Mutations in a minibinder against the phosphocarrier protein HPr

Target, phosphocarrier protein HPr from Negativicutes: MEALVTIINKSGVHARPAAMLAQMGRRYTSKITYTAKGITADGKNIIPIINLGLSCGTQVLITAEGDDEQEAIKALSELVNNRFGEHQ

Starting binder: MSIRKLRRIIRILRRARRELRGETRRALERFLAIFEEALRAAESGSPGPGVPSPEELEEDLRILISMLEEMARENPSVRPYIEELKRLQ

In silico complex, binder last:
Amino acid sequence: MEALVTIINKSGVHARPAAMLAQMGRRYTSKITYTAKGITADGKNIIPIINLGLSCGTQVLITAEGDDEQEAIKALSELVNNRFGEHQ
Amino acid sequence: MSIRKLRRIIRILRRARRELRGETRRALERFLAIFEEALRAAESGSPGPGVPSPEELEEDLRILISMLEEMARENPSVRPYIEELKRLQ
């Protein structure tokens, strides 16, 4: 299952949002990846997520494959769309 | 997060970078870029687009320290820099 999202918080995916994505992704059994700029990152590991360099305005393809893929896609998309809880 | 603290973090990370390679070095460089942009914004008095808040930068520092502690298991040469960063908290 896939969803295309845009990073909308002004700071982008710095360390705290990257940690939130990795931690949320580890709650699901599905295989989770983020793809941007032709690079694919493991969605359960903070280091490759940070290394994507996801700035505000970047489009990211979220992929989840497994028994809980729909729940995973929903939760991860909601984190992005809610600006990781950041006010801007 | 103060200008003085940002300067200290940046100096420590520039030295620590020499001890890292590959994806771990690239991740450190991403942290460094964020702190460097924050310093530039604070010194100029102009808010930079995408600079995290002072509270978010403090949380980023805590996450950086945790990440470096994990790296120290395979690369103990980063330990002195971890201790320097912890003294800033």
């Amino acid at each position: 299952m896939e969803a295309l999202v845009t990073i909308i918080n002004k700071s982008g995916v710095h360390a705290r949002p990257a940690a939130m994505l990795a931690q949320m992704g580890r709650r699901y059994t599905s295989k989770i990846t983020y793809t941007a700029k032709g690079i694919t990152a493991d969605g359960k590991n903070i280091i490759p997520i940070i290394n994507l360099g996801l700035s505000c305005g970047t489009q990211v393809l979220i992929t989840a494959e497994g028994d809980d893929e729909q729940e995973a896609i929903k939760a991860l998309s909601e984190l992005v769309n809610n600006r990781f809880g950041e006010h801007q | 997060m103060s200008i003085r603290k940002l300067r200290r973090i940046i100096r420590i990370l520039r030295r620590a970078r020499r001890e890292l390679r590959g994806e771990t070095r690239r991740a450190l460089e991403r942290f460094l870029a964020i702190f460097e942009e924050a310093l530039r914004a604070a010194e100029s008095g102009s808010p930079g687009p995408g600079v995290p808040s002072p509270e978010e930068l403090e949380e980023d520092l805590r996450i950086l320290i945790s990440m470096l502690e994990e790296m120290a298991r395979e690369n103990p040469s980063v330990r002195p820099y971890i201790e320097e960063l912890k003294r800033l908290q």

All structures and effects on binding described here are computational predictions, not measurements.

(1) The first candidate mutates binder Glu23 to Ile, Ala27 to Ile and Phe31 to Tyr, all in helix 2. In the starting parent, Glu23 touches target Ile47, Phe31 touches target Ala15 and Ile50, and the backbones of Glu23 and Ala27 hydrogen-bond to target Asn51. The combination is computed to be strongly unfavorable. No reliable binding pose emerges, and the effect cannot be assigned to any one mutation.

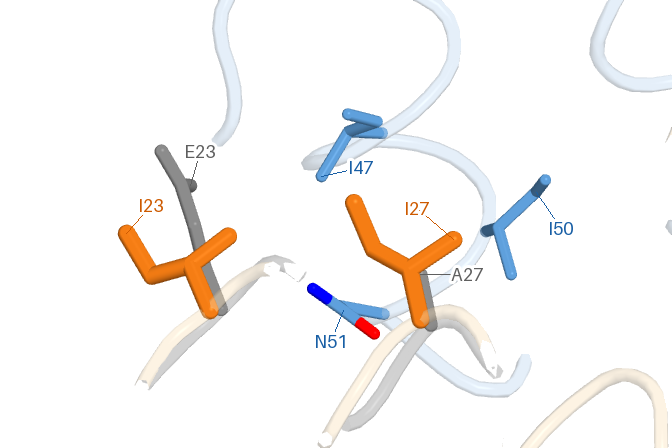
Ala27 to Ile and Glu23 to Ile are overlaid on the parent's pose, with old side chains gray, new ones orange, and target Ile47, Ile50 and Asn51 blue. These views use one predicted model apiece and draw its polar contacts as dashes; the text counts only contacts that most of the models share.

(2) Binder Glu23, which rests against target Ile47, is mutated to Phe. The candidate ranks lower than the parent. Phe23 keeps that contact and the backbone hydrogen bond while adding packing against target Pro48 and Asn51, so broader contact here is apparently no substitute for glutamate.

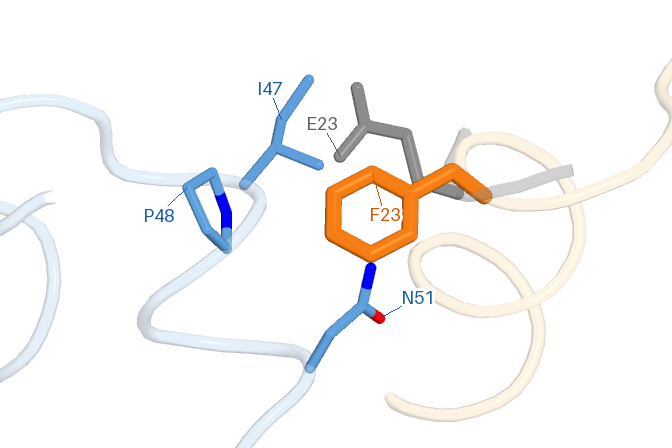
Glu23 to Phe is shown with target Ile47, Pro48 and Asn51.

(3) Ala27 to Leu enlarges a binder residue whose backbone bonds to target Asn51. The candidate is expected to be a much weaker binder. Leu27 makes no lasting target contact, and binder Glu23 and Arg30 also lose their bonds to Asn51, although binder Gly50 gains a backbone bond to target Lys10. The added bulk probably keeps helix 2 from seating closely.

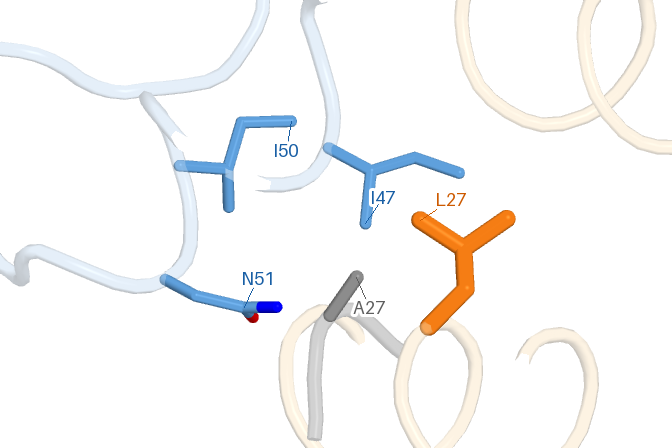
Ala27 to Leu is shown with target Ile47, Ile50 and Asn51.

(4) Binder Ile34, in helix 2 against target His14, is mutated to Arg. The mutation is predicted to be advantageous, and this candidate becomes the parent. Arg34 both touches and hydrogen-bonds to His14, while binder Ala27 and Ile63 gain contacts with target Ile47 and Ala19, respectively. These gains may outweigh the contacts lost between binder Arg30 and target Gly53, and between binder Pro52 and Glu56 and target His14.

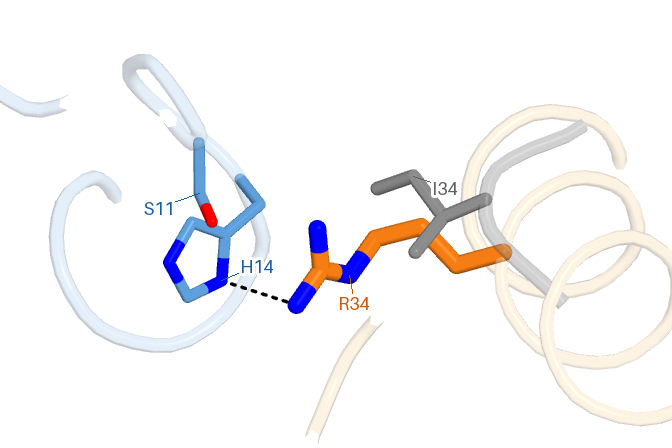
Ile34 to Arg is shown with target Ser11 and His14.

(5) Glu23 to Gln removes the charge from a binder residue that meets target Ile47 and Asn51. By the model, the candidate is far less likely to bind. The backbone bond to Asn51 survives, but the Ile47 contact disappears, as does that between binder Met67 and target Ile46. Since the two side chains are similar in shape, the charge may help position the binder.

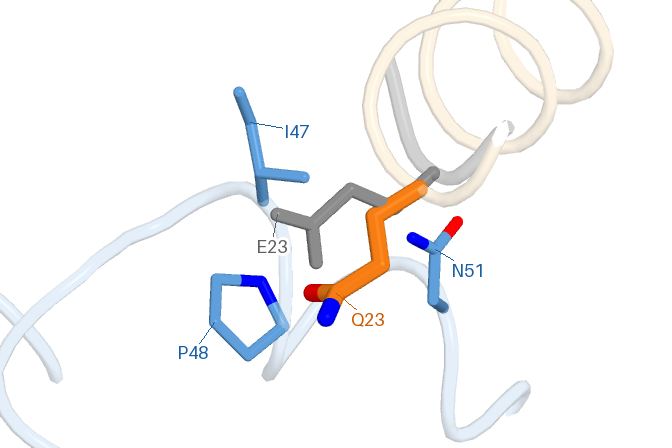
Glu23 to Gln is shown with target Ile47, Pro48 and Asn51.

(6) This candidate combines binder Arg26 to Gln, Ala27 to Lys and Arg34 to Glu. In the parent, Arg26 grazes target Asn51, Ala27 meets target Ile47 and Asn51, and Arg34 bonds to target His14. The set is predicted to be severely damaging, and the binder cannot be placed with confidence. Crowding at position 27 would fit candidate 3, though the other mutations may contribute.

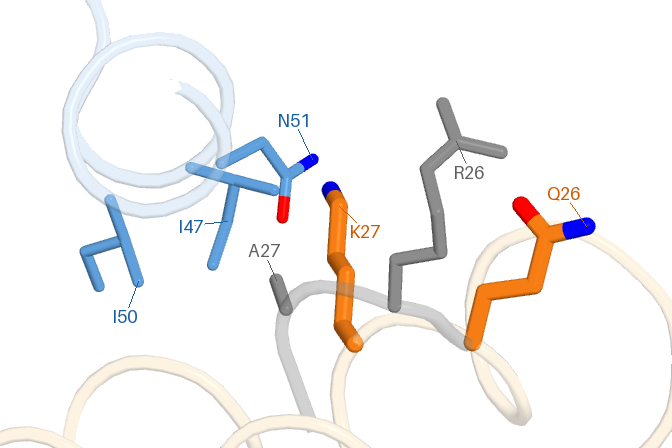
Ala27 to Lys and Arg26 to Gln are shown with target Ile47, Ile50 and Asn51.

(7) Binder Thr24, a helix 2 residue in marginal contact with target Ile47, is mutated to Asn. The candidate ranks higher and replaces the parent. Asn24 touches Ile47 just as lightly, so the contacts do not explain the gain.

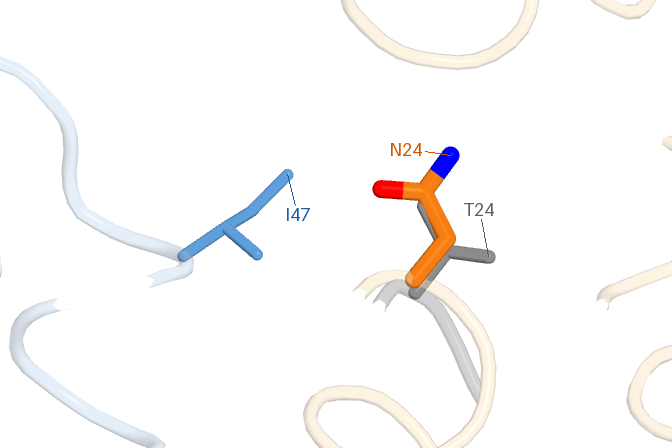
Thr24 to Asn is shown with target Ile47.

(8) Arg26 to Met replaces a binder side chain that only brushes target Asn51. The mutation is predicted to be tolerated, with no clear benefit, and is not kept. Met26 lies more fully against Asn51, but this packing seems to add little.

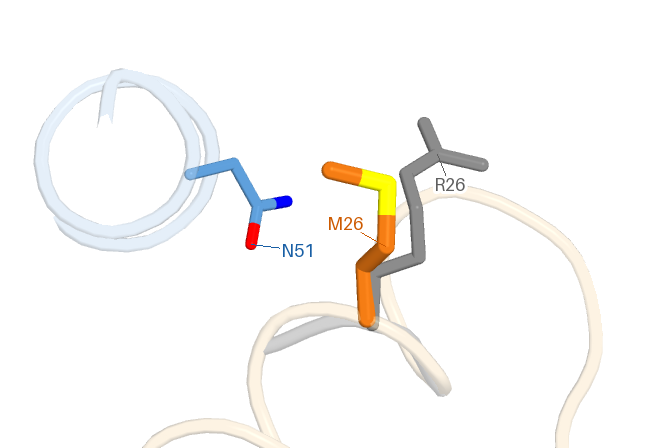
Arg26 to Met is shown with target Asn51.

(9) Binder Asn24, at the fringe of target Ile47, is mutated to Val. This is computed to be highly unfavorable. Val24 packs against Ile47, but the pose shifts: binder Glu23 and Met67 now touch target Ile50, and the backbones of Glu23 and Ala27 lose their bonds to target Asn51. The new hydrophobic contact may draw helix 2 out of position.

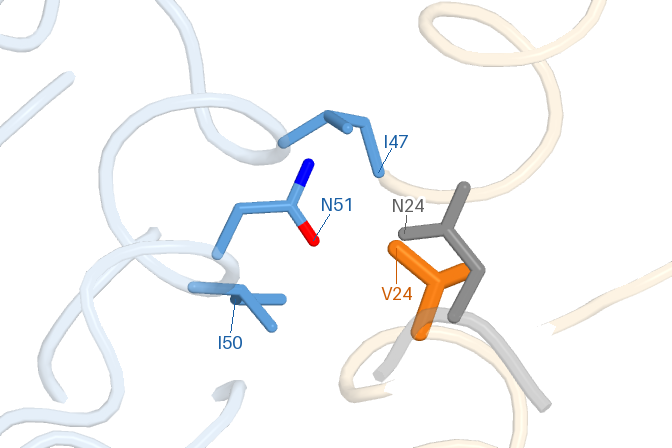
Asn24 to Val is shown with target Ile47, Ile50 and Asn51, with the parent overlaid on the new pose.

(10) The binder receives Glu23 to Tyr, Arg26 to Asp and Ile63 to Arg. Glu23 contacts target Ile47 and Asn51, Arg26 skims Asn51, and Ile63, in helix 3, covers target Ala15, Arg16 and Ala19. The candidate ranks far lower and has no dependable pose. Arg63 would bring positive charge near target Arg16, a plausible penalty, but replacing Glu23 could also account for the result.

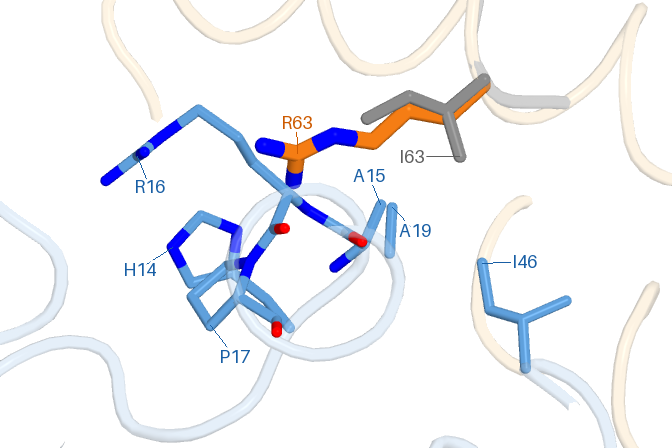
Ile63 to Arg is overlaid on the parent's pose, with target His14, Ala15, Arg16, Pro17, Ala19 and Ile46.

(11) The binder receives Arg30 to Lys, Glu70 to Gln and Met71 to Ile. Arg30 lies against target Ile50 and Asn51 and bonds to their backbones; in helix 3, Glu70 has no persistent target contact and Met71 touches target Ile47. The candidate is expected to be a stronger binder and becomes the parent. Lys30 retains only the packing against Ile50, Ile71 stays on Ile47, and Gln70 hydrogen-bonds to target Asn45. The new bond may help, but the individual effects are not separated.

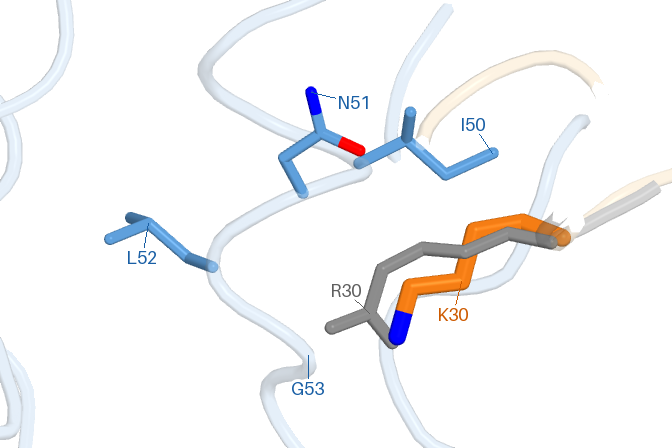
Arg30 to Lys is shown with target Ile50, Asn51, Leu52 and Gly53.

(12) Binder Glu23 to Arg, Arg26 to Val and Phe31 to His are introduced together. Glu23 meets target Ile47 and Asn51, Arg26 lightly touches Asn51, and Phe31 spans target Ala15 and Ile50. The model makes this candidate much less likely to bind. Val26 packs against Asn51, but Arg23 loses Ile47 and His31 loses Ile50. Poorer coverage of these isoleucines is a likely contributor.

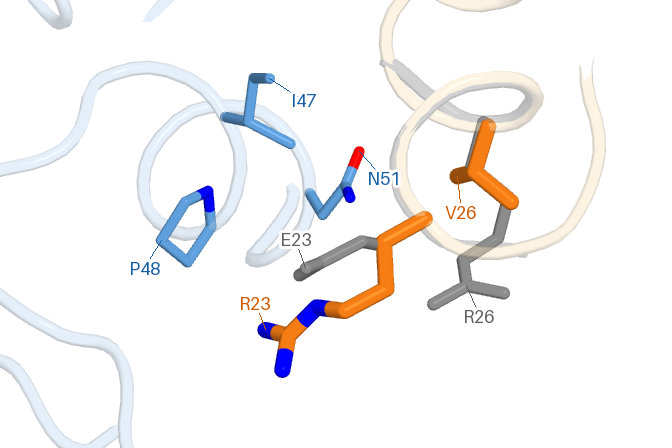
Glu23 to Arg and Arg26 to Val are shown with target Ile47, Pro48 and Asn51.

(13) Binder Ala27, which touches target Ile47 and bonds through its backbone to target Asn51, is mutated to Pro. The mutation is predicted to be very damaging. Pro27 instead packs against target Ile50 and Asn51 without that bond. Binder Arg26 and Lys30 gain contacts, but Phe31 leaves Ile50 and Arg34 leaves target His14. Proline probably distorts helix 2, disturbing contacts further along it.

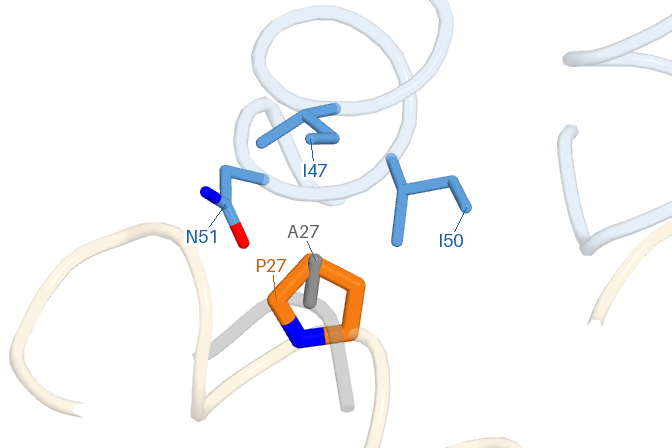
Ala27 to Pro is shown with target Ile47, Ile50 and Asn51.

(14) This candidate carries binder Glu23 to Ser, Lys30 to Leu and Phe31 to Met. Glu23 rests on target Ile47, Lys30 on target Ile50, and Phe31 on both Ile50 and target Ala15. It is expected to be a far weaker binder. Leu30 still reaches Ile50, but Ser23 keeps only its backbone bond to target Asn51, and Met31 touches only Ala15. As in candidate 12, reduced packing on the isoleucines may be responsible.

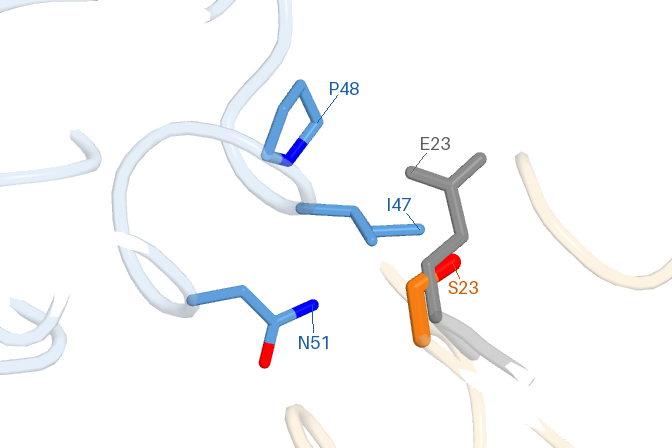
Glu23 to Ser is shown with target Ile47, Pro48 and Asn51.

(15) Gln70 to Arg replaces the binder's hydrogen-bonding partner for target Asn45. The mutation is computed to be unfavorable. The bond is lost and Arg70 sits near the target's own Arg26, so charge repulsion probably adds to the cost.

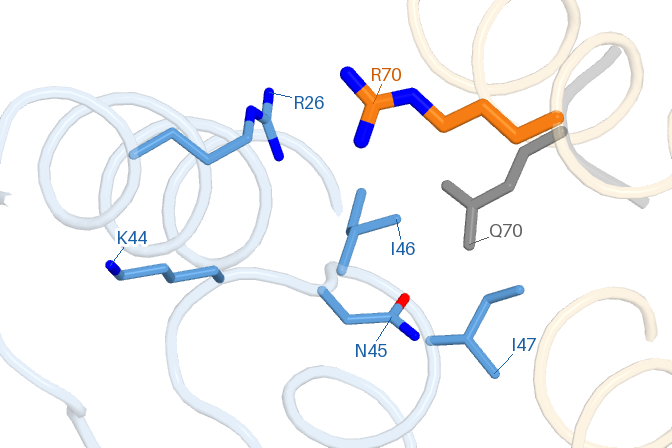
Gln70 to Arg is shown with target Arg26, Lys44, Asn45, Ile46 and Ile47.

(16) Binder Ala27, set against target Ile47 and Asn51, is mutated to Trp. The candidate ranks far below the parent. No trustworthy pose is found, consistent with a site too tight for a large ring.

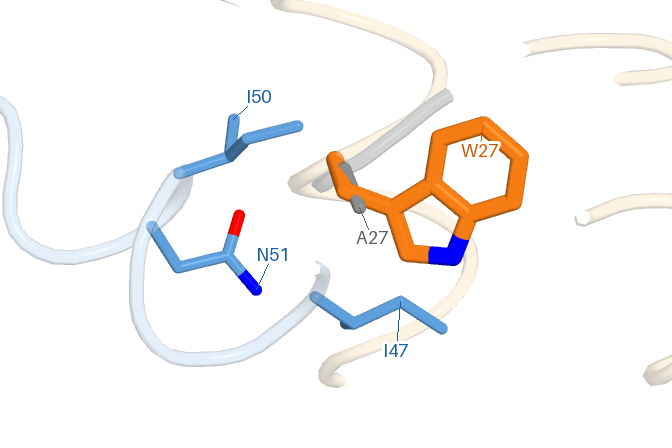
Ala27 to Trp is shown with target Ile47, Ile50 and Asn51.

(17) Binder Phe31 to Trp, Asp60 to Glu and Gln70 to Met are combined. Phe31 contacts target Ala15 and Ile50, Asp60 in helix 3 grazes target Ala15 and Arg16, and Gln70 bonds to target Asn45. The set is computed to be strongly unfavorable. Trp31 keeps its partners, and Glu60 touches Ala15 and bonds to target His14, but Met70 only brushes target Asn45 and Ile46, and binder Ala27 loses target Ile47. The missing Asn45 bond or displacement by the larger ring could contribute.

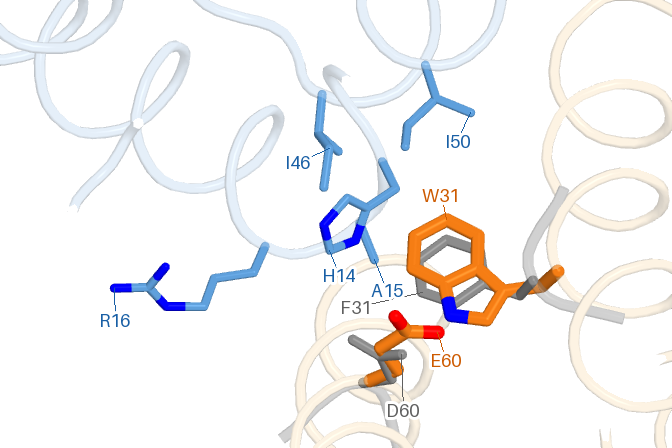
Phe31 to Trp and Asp60 to Glu are shown with target His14, Ala15, Arg16, Ile46 and Ile50.

(18) Arg34 to Ile restores the binder's starting residue at a position that now touches and bonds to target His14. The candidate ranks about level with the parent, which is retained. Ile34 loses His14 and scarcely reaches target Ala15. The advantage of arginine in candidate 4 may therefore depend on the surrounding sequence.

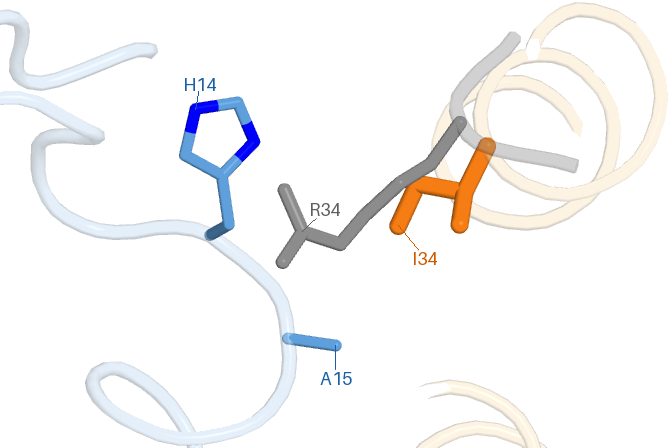
Arg34 to Ile is shown with target His14 and Ala15.

Candidate 11 is the best design overall and is expected to be a much stronger binder than the start, with a confidently predicted interface. It carries Thr24 to Asn, Arg30 to Lys, Ile34 to Arg, Glu70 to Gln and Met71 to Ile.

Final binder: MSIRKLRRIIRILRRARRELRGENRRALEKFLARFEEALRAAESGSPGPGVPSPEELEEDLRILISMLEQIARENPSVRPYIEELKRLQ

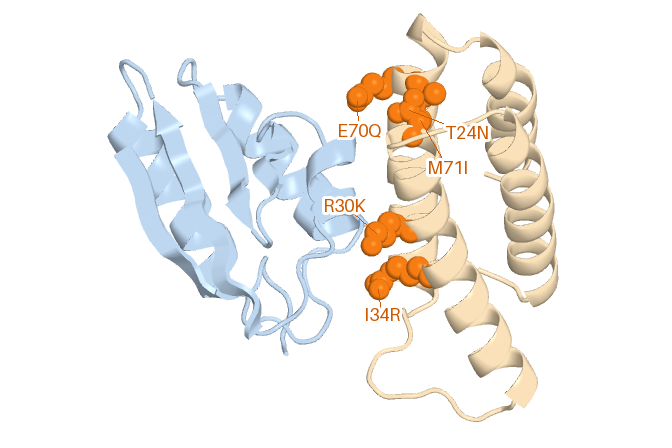
The final complex is shown with the target pale blue, the binder pale orange and the side chains that differ from the start as orange spheres.

The predictions favor a binder whose helices 2 and 3 cover the nonpolar surface at target Ala15, Ile46, Ile47 and Ile50, with backbone hydrogen bonds from binder positions 23 and 27 to target Asn51. In helix 2, they favor glutamate at 23 and a small alanine at 27, both against Ile47, and polar asparagine at 24. Phe31 bridges target Ala15 and Ile50, although it is never mutated alone, and Lys30 also rests on Ile50. Position 26 accepts arginine or methionine, and Arg34 offers a bond to target His14 that appears dispensable in the final sequence.

In helix 3, the favored design places hydrophobic Ile63 on target Ala15, Arg16 and Ala19, Met67 on target Ile46 and Ile47, and Ile71 on Ile47. These are flanked by binder Glu59 against target Arg16 and a neutral, hydrogen-bonding Gln70 at target Asn45. The predictions argue against bulk or proline at binder position 27, replacement of Glu23, valine at 24, and arginine at 70, where it approaches target Arg26. They do not favor extra packing that comes at the cost of the backbone bonds to target Asn51.